Engineer: An arginine stands out on a helix of the target, beside a patch of hydrophobic side chains. The target is a trigger factor C-terminal domain-containing protein from the Parcubacteria group: MEDVIATYVAELLTKAGIDALPEEFKKDYLQKLRAEVEQRLGIMALGELDEDGLKKFEQIMRENETPDQKMLLEFFNKEIPDFEAKVKKTLAQFSEEFLSSAAKLMDLKKAE

The starting binder is a nanobody: DVQLVESGGGLVQPGGSLRLSCAYSGSISFPSYLDWYRQAPGKERELVAGIVSLAGKKADSTNYADSVKGRFTISRDSAKNTVYLQMNSLKPEDTAVYYCNAKMFPFLYADAYWGQGTQVTVSS

A model of the two together, with the target as the first chain:
């Protein structure tokens, strides 16, 4: 799962034409973009849990200061039907929004 | 980083009321858990009340310890970045240091933050 997000973000920057930036700026932007993708995925995951699943998740978060990443992944796979497909759908939606925004910014620069 | 600052504690007579505030600075990414805990001398820290916020899809949900149900109310003002704990019908056993806690869940991990605490003393 971690490697999938990193790969996704790198490919997204390439599609947006931002990959040509200096490495120091690219690294910082990758980190910020990853954080936005993670936030979107977290919102999706908790939104897909039913009432029972939310109670179980709540207990995990309150009993653990730093929940085990493996535990959380196994939990979501168990409690969310078709979790992998929902992850892919969320990433596809984020891609569309990001690339649309990037294209719009490039058009504004050309109009100058 | 998120910083949490509690306020509103103090000395109050039994049966009185206090409202605690927890102001947070910095970004709280959703989903998040915003909780009040308390710790009395010689006792373990315990959850008092909590709020779960899911951006844009579900109403916030609340949870209360049995010992405070019907007397305490947790609420949130997102525009002011503040969580409140309204404490009514206070009893001597409510005497404790009250702590604000925030947990944010980006994805498959959590960031947790604690305030420094505010003292509540219920005494005649």
């Amino acid at each position: 799962m971690e490697d999938v997000i990193a790969t996704y973000v790198a490919e997204l920057l390439t599609k947006a034409g931002i990959d040509a930036l200096p490495e120091e700026f690219k690294k910082d932007y990758l980190q910020k973009l990853r954080a936005e993708v993670e936030q979107r995925l977290g919102i999706m995951a908790l939104g897909e849990l039913d009432e029972d699943g939310l109670k179980k998740f709540e207990q995990i978060m309150r009993e653990n200061e730093t929940p085990d990443q493996k535990m959380l992944l196994e939990f979501f796979n168990k409690e969310i039907p078709d979790f992998e497909a929902k992850v892919k759908k969320t990433l596809a939606q984020f891609s569309e929004e990001f690339l649309s925004s990037a294209a719009k910014l490039m058009d504004l620069k050309k109009a100058e | 980083d998120v910083q949490l600052v509690e306020s509103g504690g103090g000395l109050v007579q039994p049966g009185g009321s206090l409202r605690l505030s927890c102001a947070y600075s910095g970004s709280i990414s959703f989903p998040s858990y915003l909780d009040w805990y308390r710790q009395a001398p010689g006792k373990e820290r315990e959850l008092v009340a909590g709020i779960v916020s899911l951006a844009g899809k579900k109403a916030d949900s609340t949870n209360y310890a049995d010992s405070v149900k019907g007397r305490f109310t947790i609420s949130r003002d997102s525009a002011k970045n503040t969580v409140y704990l309204q404490m009514n019908s206070l009893k001597p056993e409510d005497t404790a240091v009250y702590y604000c806690n925030a947990k944010m869940f980006p994805f498959l991990y959590a960031d947790a933050y604690w305030g420094q605490g505010t003292q509540v003393t219920v005494s005649s």

Analyst: That is the target's Arg62, which forms a salt bridge with the binder's Asp35. Numbering runs sequentially along each chain, with no antibody scheme. Every structure and outcome here is computed, and none has been tested experimentally.

Engineer: What does F30V+F105W do to the binder?

Analyst: It is predicted to impair binding. Phe30 in CDR1 grazes the target's Gln39, while Phe105 in CDR3 rests on the target's Leu46, Phe57 and Phe76. The variant cannot be placed reliably, so neither change can be singled out.

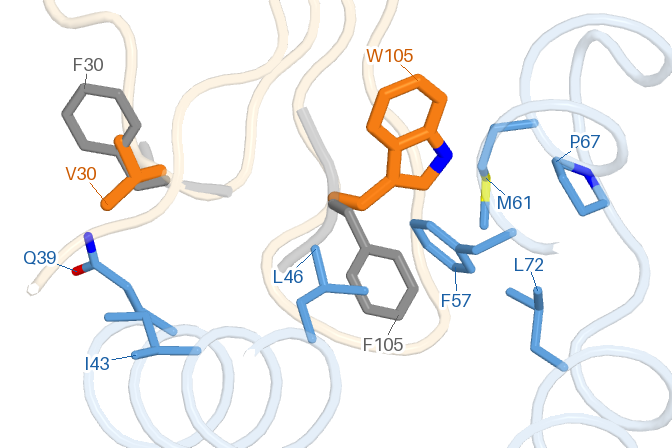
F105W and F30V, with old side chains gray, new ones orange and target residues blue, including Gln39, Leu46 and Phe57. Each close-up shows one of several predicted models, with close polar atoms joined by dashes; the text follows the consensus of the predictions, so the two can differ.

Engineer: And Y33L+F105W+P106R?

Analyst: Predicted affinity is higher, making this the incumbent, the design that further changes build on. Leu33 keeps the target's Met61 and Arg62 but releases Phe57 and Glu58, while Trp105 adds the target's Gly42 and Met61. Arg106 trades a backbone hydrogen bond with target Gly42 for a salt bridge to Glu38, despite nearby Arg34. The smaller leucine may make room for tryptophan, though no change is isolated.

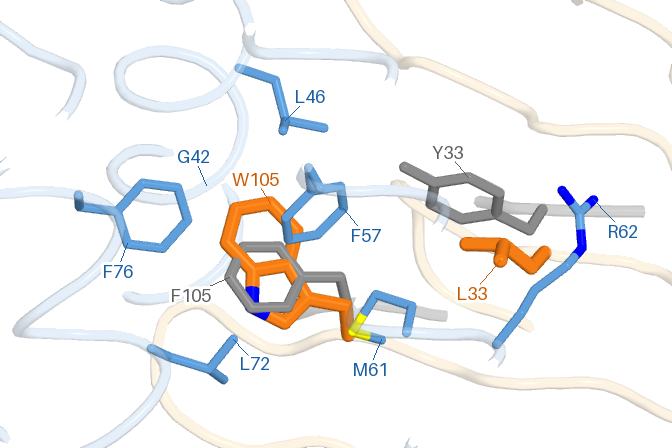
F105W and Y33L among target Leu46, Phe57, Met61 and Arg62.

Engineer: How does L54K+F107M fare?

Analyst: Computed binding goes down. The binder's Lys54 leans on the target's Leu54, which the old leucine only brushes. Met107 keeps target Leu41 and Phe83 but loses Glu38, and neighbouring binder Leu108 leaves target Leu72 and Leu73. A flexible methionine may brace CDR3 less well than a ring.

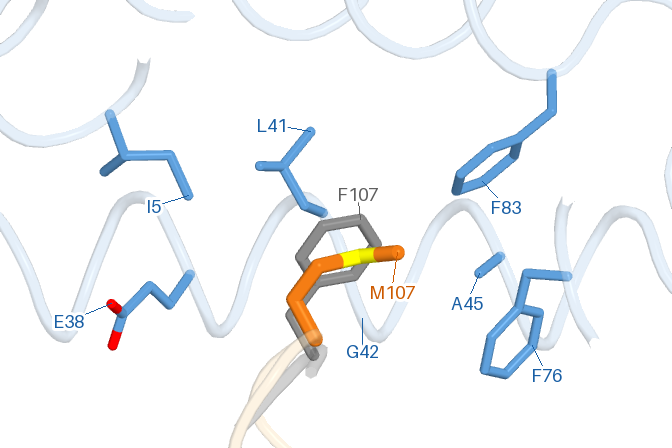
F107M beside target Glu38, Leu41 and Phe83.

Engineer: What about G50T+L108F?

Analyst: It is expected to hurt badly. Thr50 in CDR2 gains a hydrogen bond to target Arg62. Phe108 gains target Ile5 and a backbone hydrogen bond with Gln69, but gives up Leu72 and Phe76. Added bulk at either position may fit poorly.

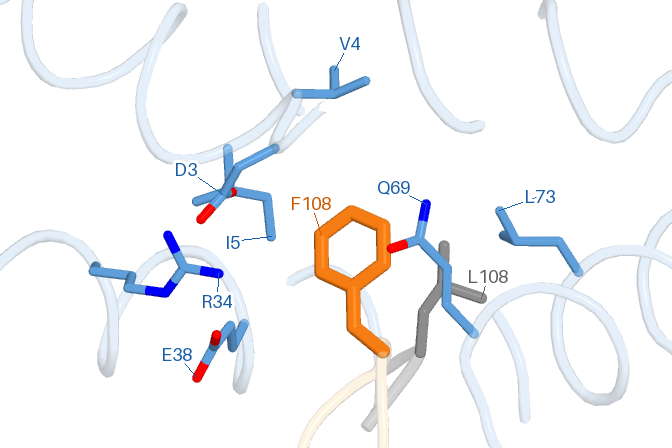
L108F with target Ile5, Gln69 and Leu73.

Engineer: What comes of D35A+F107N?

Analyst: Predicted affinity is far lower, and no dependable pose emerges. The changes remove the salt bridge to target Arg62 and the ring lying on target Leu41 and Phe83. A polar amide plausibly suits those greasy residues poorly.

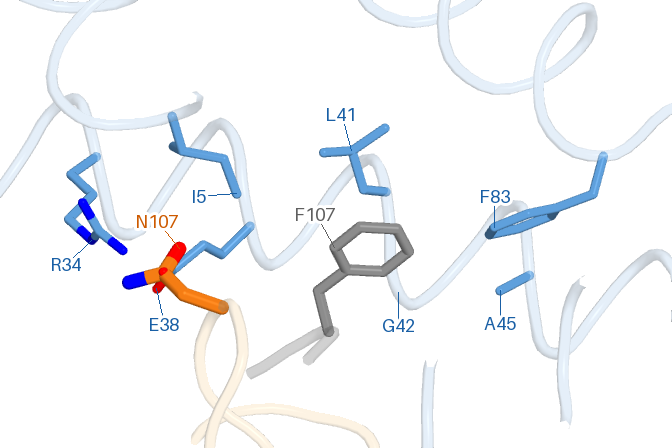
F107N laid onto the earlier design's pose, near target Glu38, Leu41 and Phe83.

Engineer: And R106K+F107S?

Analyst: Computed binding drops steeply, again without a trustworthy pose. Lysine keeps the positive charge that pairs with target Glu38, so the likelier cause is small, polar serine replacing the binder's Phe107.

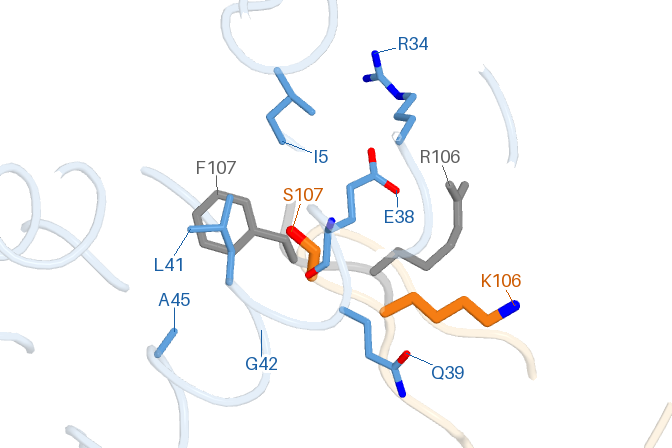
F107S and R106K near target Arg34, Glu38 and Leu41.

Engineer: How about P31Y+V52T?

Analyst: The pair is predicted to improve binding and is carried forward. Where Pro31 touches target Leu46, Tyr31 also reaches Phe57. Val52 merely rests against target Glu58, whereas the similarly shaped Thr52 hydrogen-bonds to it. The binder's Lys103 also gains a bond to the backbone of target Arg62. Both wider hydrophobic coverage and better polar pairing may contribute.

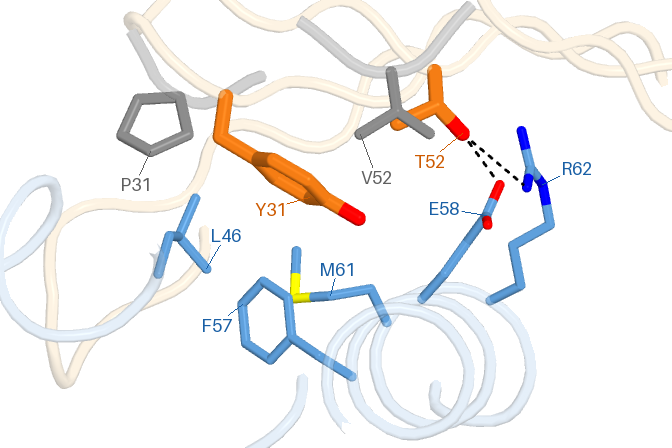
P31Y and V52T with target Leu46, Phe57 and Glu58.

Engineer: What does I51D+Y109K give?

Analyst: Lower predicted affinity. Asp51 loses the backbone hydrogen bond that Ile51 makes to target Arg62, and the binder's Thr52 loses its bond to target Glu58. Binder position 109 only skims the target with either side chain. Disturbance of CDR2 is one possible cause.

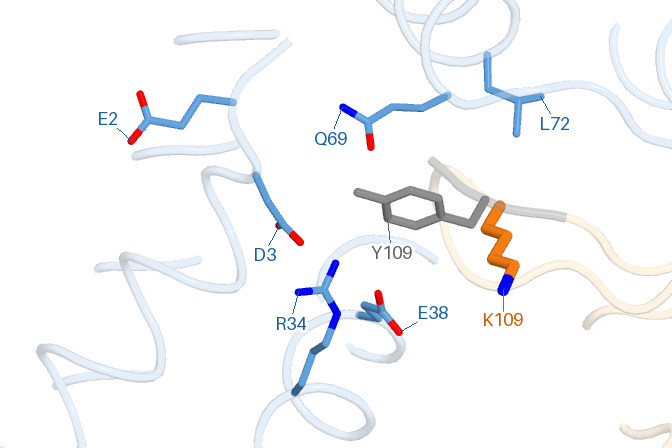
Y109K near target Arg34, Glu38 and Leu72.

Engineer: And F107L+Y109F+A110N?

Analyst: Computed binding is about level, so the incumbent stays. Leu107 holds target Glu38 and Leu41 but not Ile5 or Phe83, and Phe109 remains peripheral. Asn110 leaves target Met61 and bonds to the backbone of Pro67, while the binder's Lys103 loses its bonds to the target backbone. Leucine seems a workable hydrophobic substitute, though gains and losses may cancel.

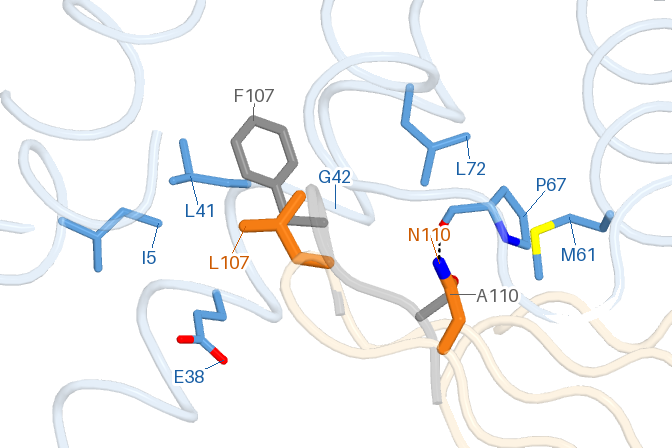
F107L and A110N with target Glu38, Leu41 and Pro67.

Engineer: What happens with D35Y+F107N+L108F?

Analyst: It is predicted to impair binding severely, and the binder's position is unresolved. The acid facing target Arg62 is gone, and both hydrophobic residues facing target Leu41 and Leu73 are replaced. F107N and L108F each appear in another heavy loss, but never alone.

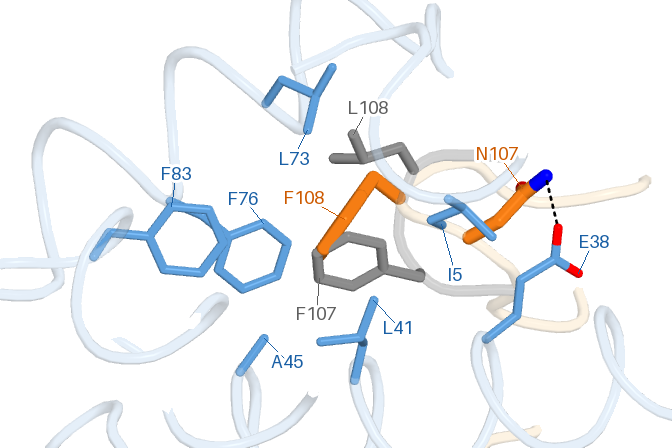
F107N and L108F among target Leu41, Leu73, Phe76 and Phe83.

Engineer: How does F30L+I51P+R106Y compare?

Analyst: Predicted affinity is much lower. Phe30 covers target Gln39, Gly42, Ile43 and Leu46, whereas Leu30 scarcely reaches Gln39. Tyr106 cannot form the salt bridge with target Glu38. Pro51 retains the backbone bond to target Arg62, so the other losses look more telling, though proline could also strain CDR2.

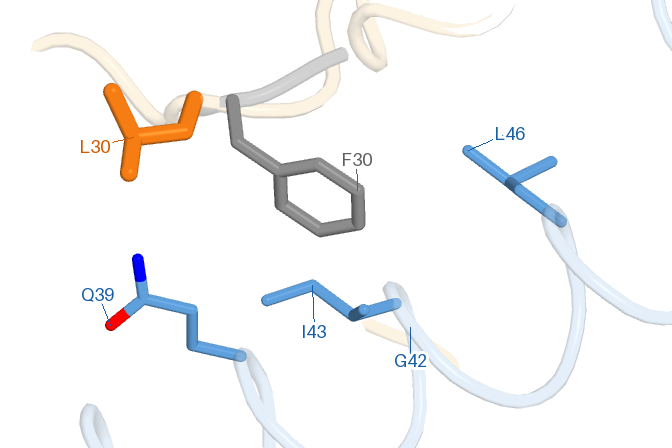
F30L beside target Gln39, Gly42, Ile43 and Leu46.

Engineer: What about L33V+D35A+I51M?

Analyst: Predicted affinity hardly moves, and the changes are not kept. Each loosens contact with target Arg62: Val33 touches only Met61, Ala35 loses the salt bridge, and Met51 loses the backbone bond. The binder's Tyr37 and Arg45 engage target Glu65 by packing and a salt bridge, which may compensate.

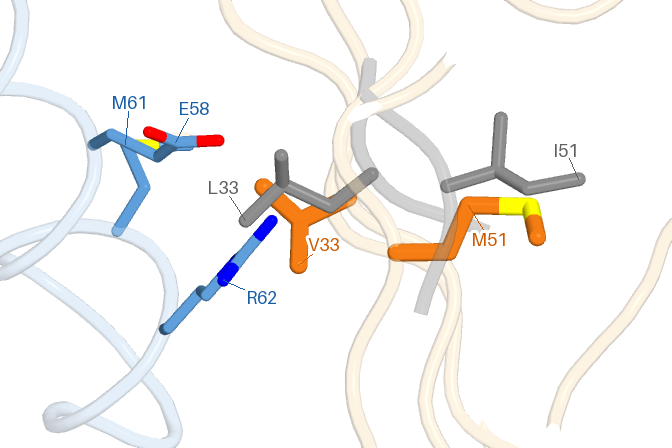
L33V and I51M with target Glu58, Met61 and Arg62.

Engineer: And F30T+Y109W?

Analyst: That is expected to hurt. Trp109 settles against target Ile5, Arg34 and Glu38, where tyrosine makes little contact. Thr30 keeps target Gly42 and Ile43 but loses Gln39 and Leu46. Losing the CDR1 ring may outweigh the new packing.

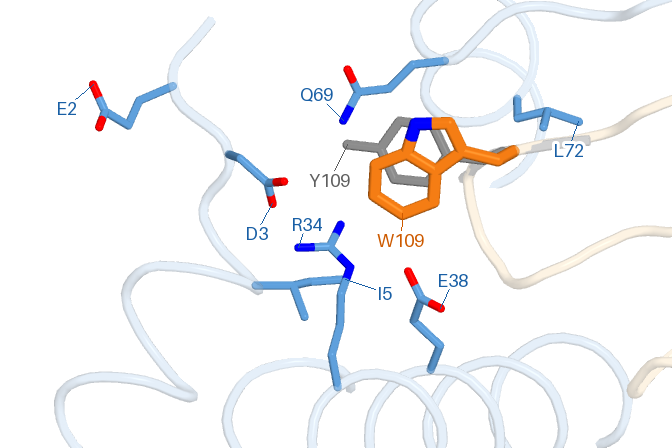
Y109W near target Ile5, Arg34 and Glu38.

Engineer: What is the effect of T52I+W105Q?

Analyst: Computed binding falls. Ile52 touches target Glu58 but has no hydroxyl to bond with it. Trp105 spans target Gly42, Leu46, Phe57, Met61 and Phe76, of which Gln105 retains only Phe57. That broad nonpolar surface probably prefers a large ring to an amide.

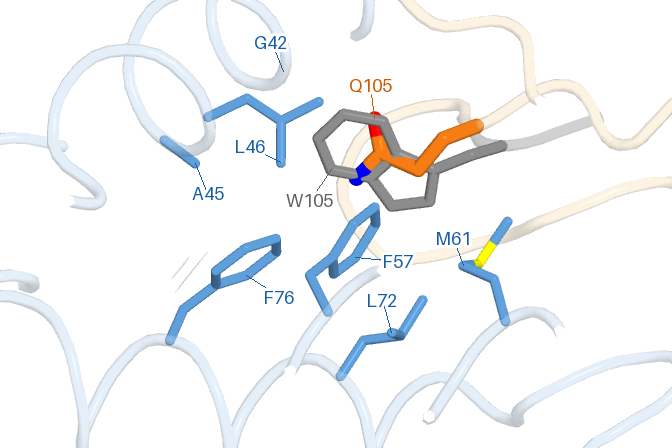
W105Q among target Leu46, Phe57, Met61 and Phe76.

Engineer: How about L33I+G50E+Y109V?

Analyst: It is expected to hurt greatly. Glu50 forms a salt bridge with target Arg62, but the binder's Asp35 loses its own, Ile33 keeps only target Met61, and Thr52 loses its bond to target Glu58. Val109 stays marginal. Glutamate may crowd a place that suits glycine, though the contacts do not fully explain so large a drop.

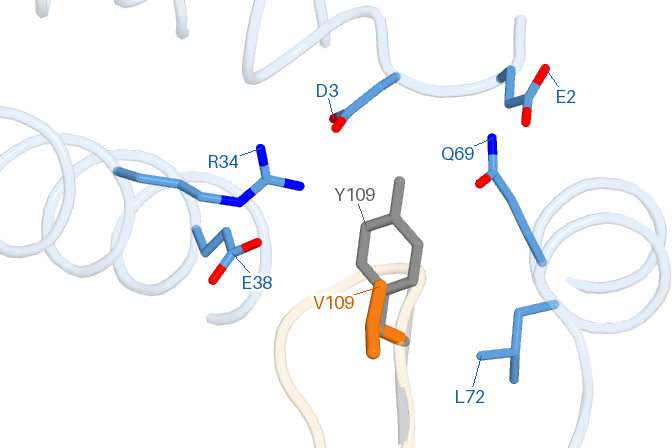
Y109V near target Glu38, Gln69 and Leu72.

Engineer: And T52A+F107L?

Analyst: Predicted binding is essentially unchanged, and the incumbent remains. Leu107 again keeps target Glu38 and Leu41. Ala52 touches target Glu58 without a hydrogen bond, but the binder's Ser61 supplies one, perhaps standing in for threonine.

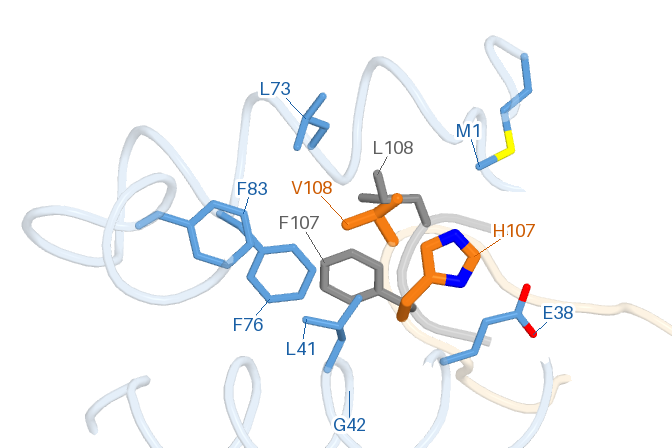
F107H and L108V among target Glu38, Leu41, Leu73 and Phe76.

Engineer: Just before that pair in the order comes L33W+F107H+L108V, built on the same incumbent. How does it compare?

Analyst: Computed binding goes far down, with no credible pose. Tryptophan adds bulk where Leu33 meets target Met61 and Arg62, histidine brings polarity toward target Leu41, and valine shortens the side chain facing target Leu73 and Phe76. Any could contribute. By contrast, the leucine in T52A+F107L keeps binder position 107 nonpolar, which may be why losing target Ile5 and Phe83 is tolerated there.

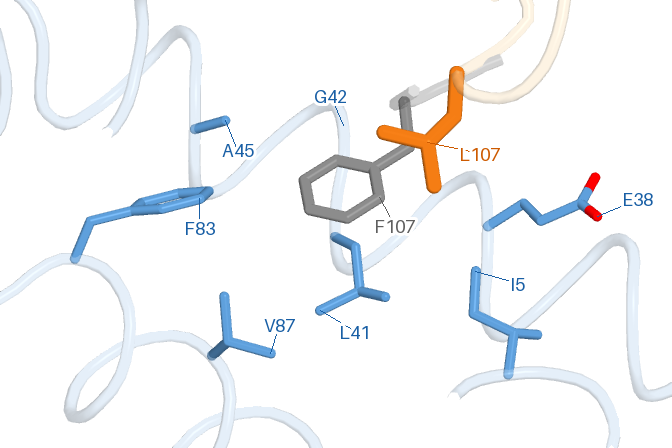
F107L beside target Ile5, Glu38, Leu41 and Phe83.

Engineer: What does F30Y+F107K do?

Analyst: It is predicted to impair binding. Tyr30 preserves the contacts of phenylalanine. Lys107 abandons target Ile5, Glu38, Leu41 and Phe83 for the target's Ala35, and the binder's Lys103 loses its bonds to the target backbone. The cost of burying a charge probably displaces CDR3.

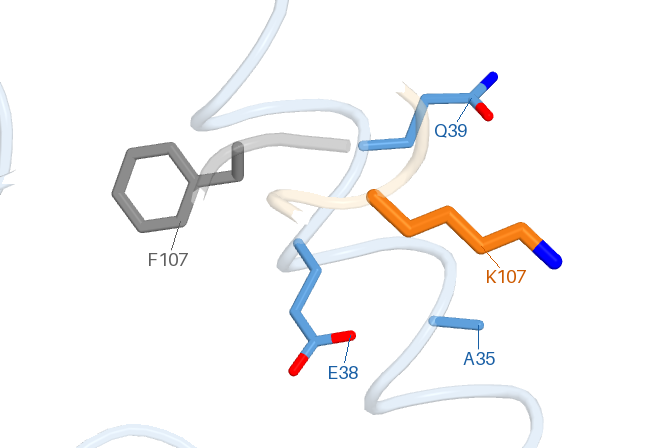
F107K, with the old binder laid onto the new pose, near target Ala35, Glu38 and Gln39.

Engineer: And L54I+A55L?

Analyst: It is expected to help, and becomes the incumbent. The binder's Ile54 only grazes target Leu46, as leucine does. Leu55 reaches target Gln39, whereas alanine has no stable contact. The binder's Phe30 shifts from target Ile43 and Leu46 toward Glu38, and Tyr31 takes over target Met61 from Trp105. The longer reach of Leu55 is a plausible cause, though the changes come together.

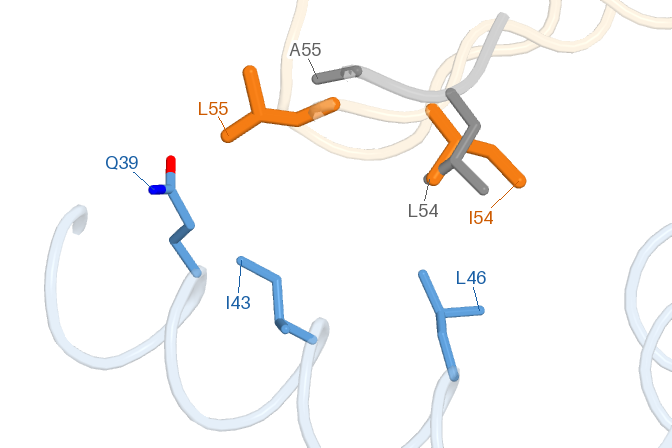
A55L and L54I with target Gln39, Ile43 and Leu46.

Engineer: Which design is best overall?

Analyst: The one carrying P31Y+Y33L+V52T+L54I+A55L+F105W+P106R. Its interface is confidently modelled, and its predicted affinity is far above that of the start: DVQLVESGGGLVQPGGSLRLSCAYSGSISFYSLLDWYRQAPGKERELVAGITSILGKKADSTNYADSVKGRFTISRDSAKNTVYLQMNSLKPEDTAVYYCNAKMWRFLYADAYWGQGTQVTVSS

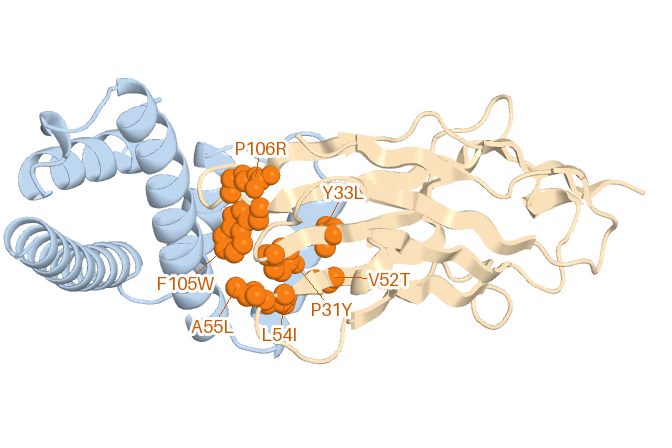
The final complex, with the target pale blue, the binder pale orange and side chains that differ from the start as orange spheres.

Engineer: So what does this target want from a binder?

Analyst: The predictions favor a hydrophobic CDR3 against the target's helices. That means a large aromatic at binder position 105 for target Leu46, Phe57 and Phe76, phenylalanine or leucine at 107 for target Leu41, and leucine at 108 for target Leu73. In CDR1 they favor rings at 30 and 31, with a modest aliphatic residue at 33, and in CDR2 a leucine at 55 that reaches target Gln39.

Around that core, the favored designs have Lys103 bonding to the target backbone, Arg106 near target Glu38, Thr52 bonding to target Glu58 and Asp35 paired with target Arg62. The last two appear replaceable when other polar contacts form. The predictions argue against polar or charged side chains at binder positions 105 and 107, losing the ring at 30, and enlarging Gly50 or Leu108. Since every variant combines changes, each of these preferences remains an inference.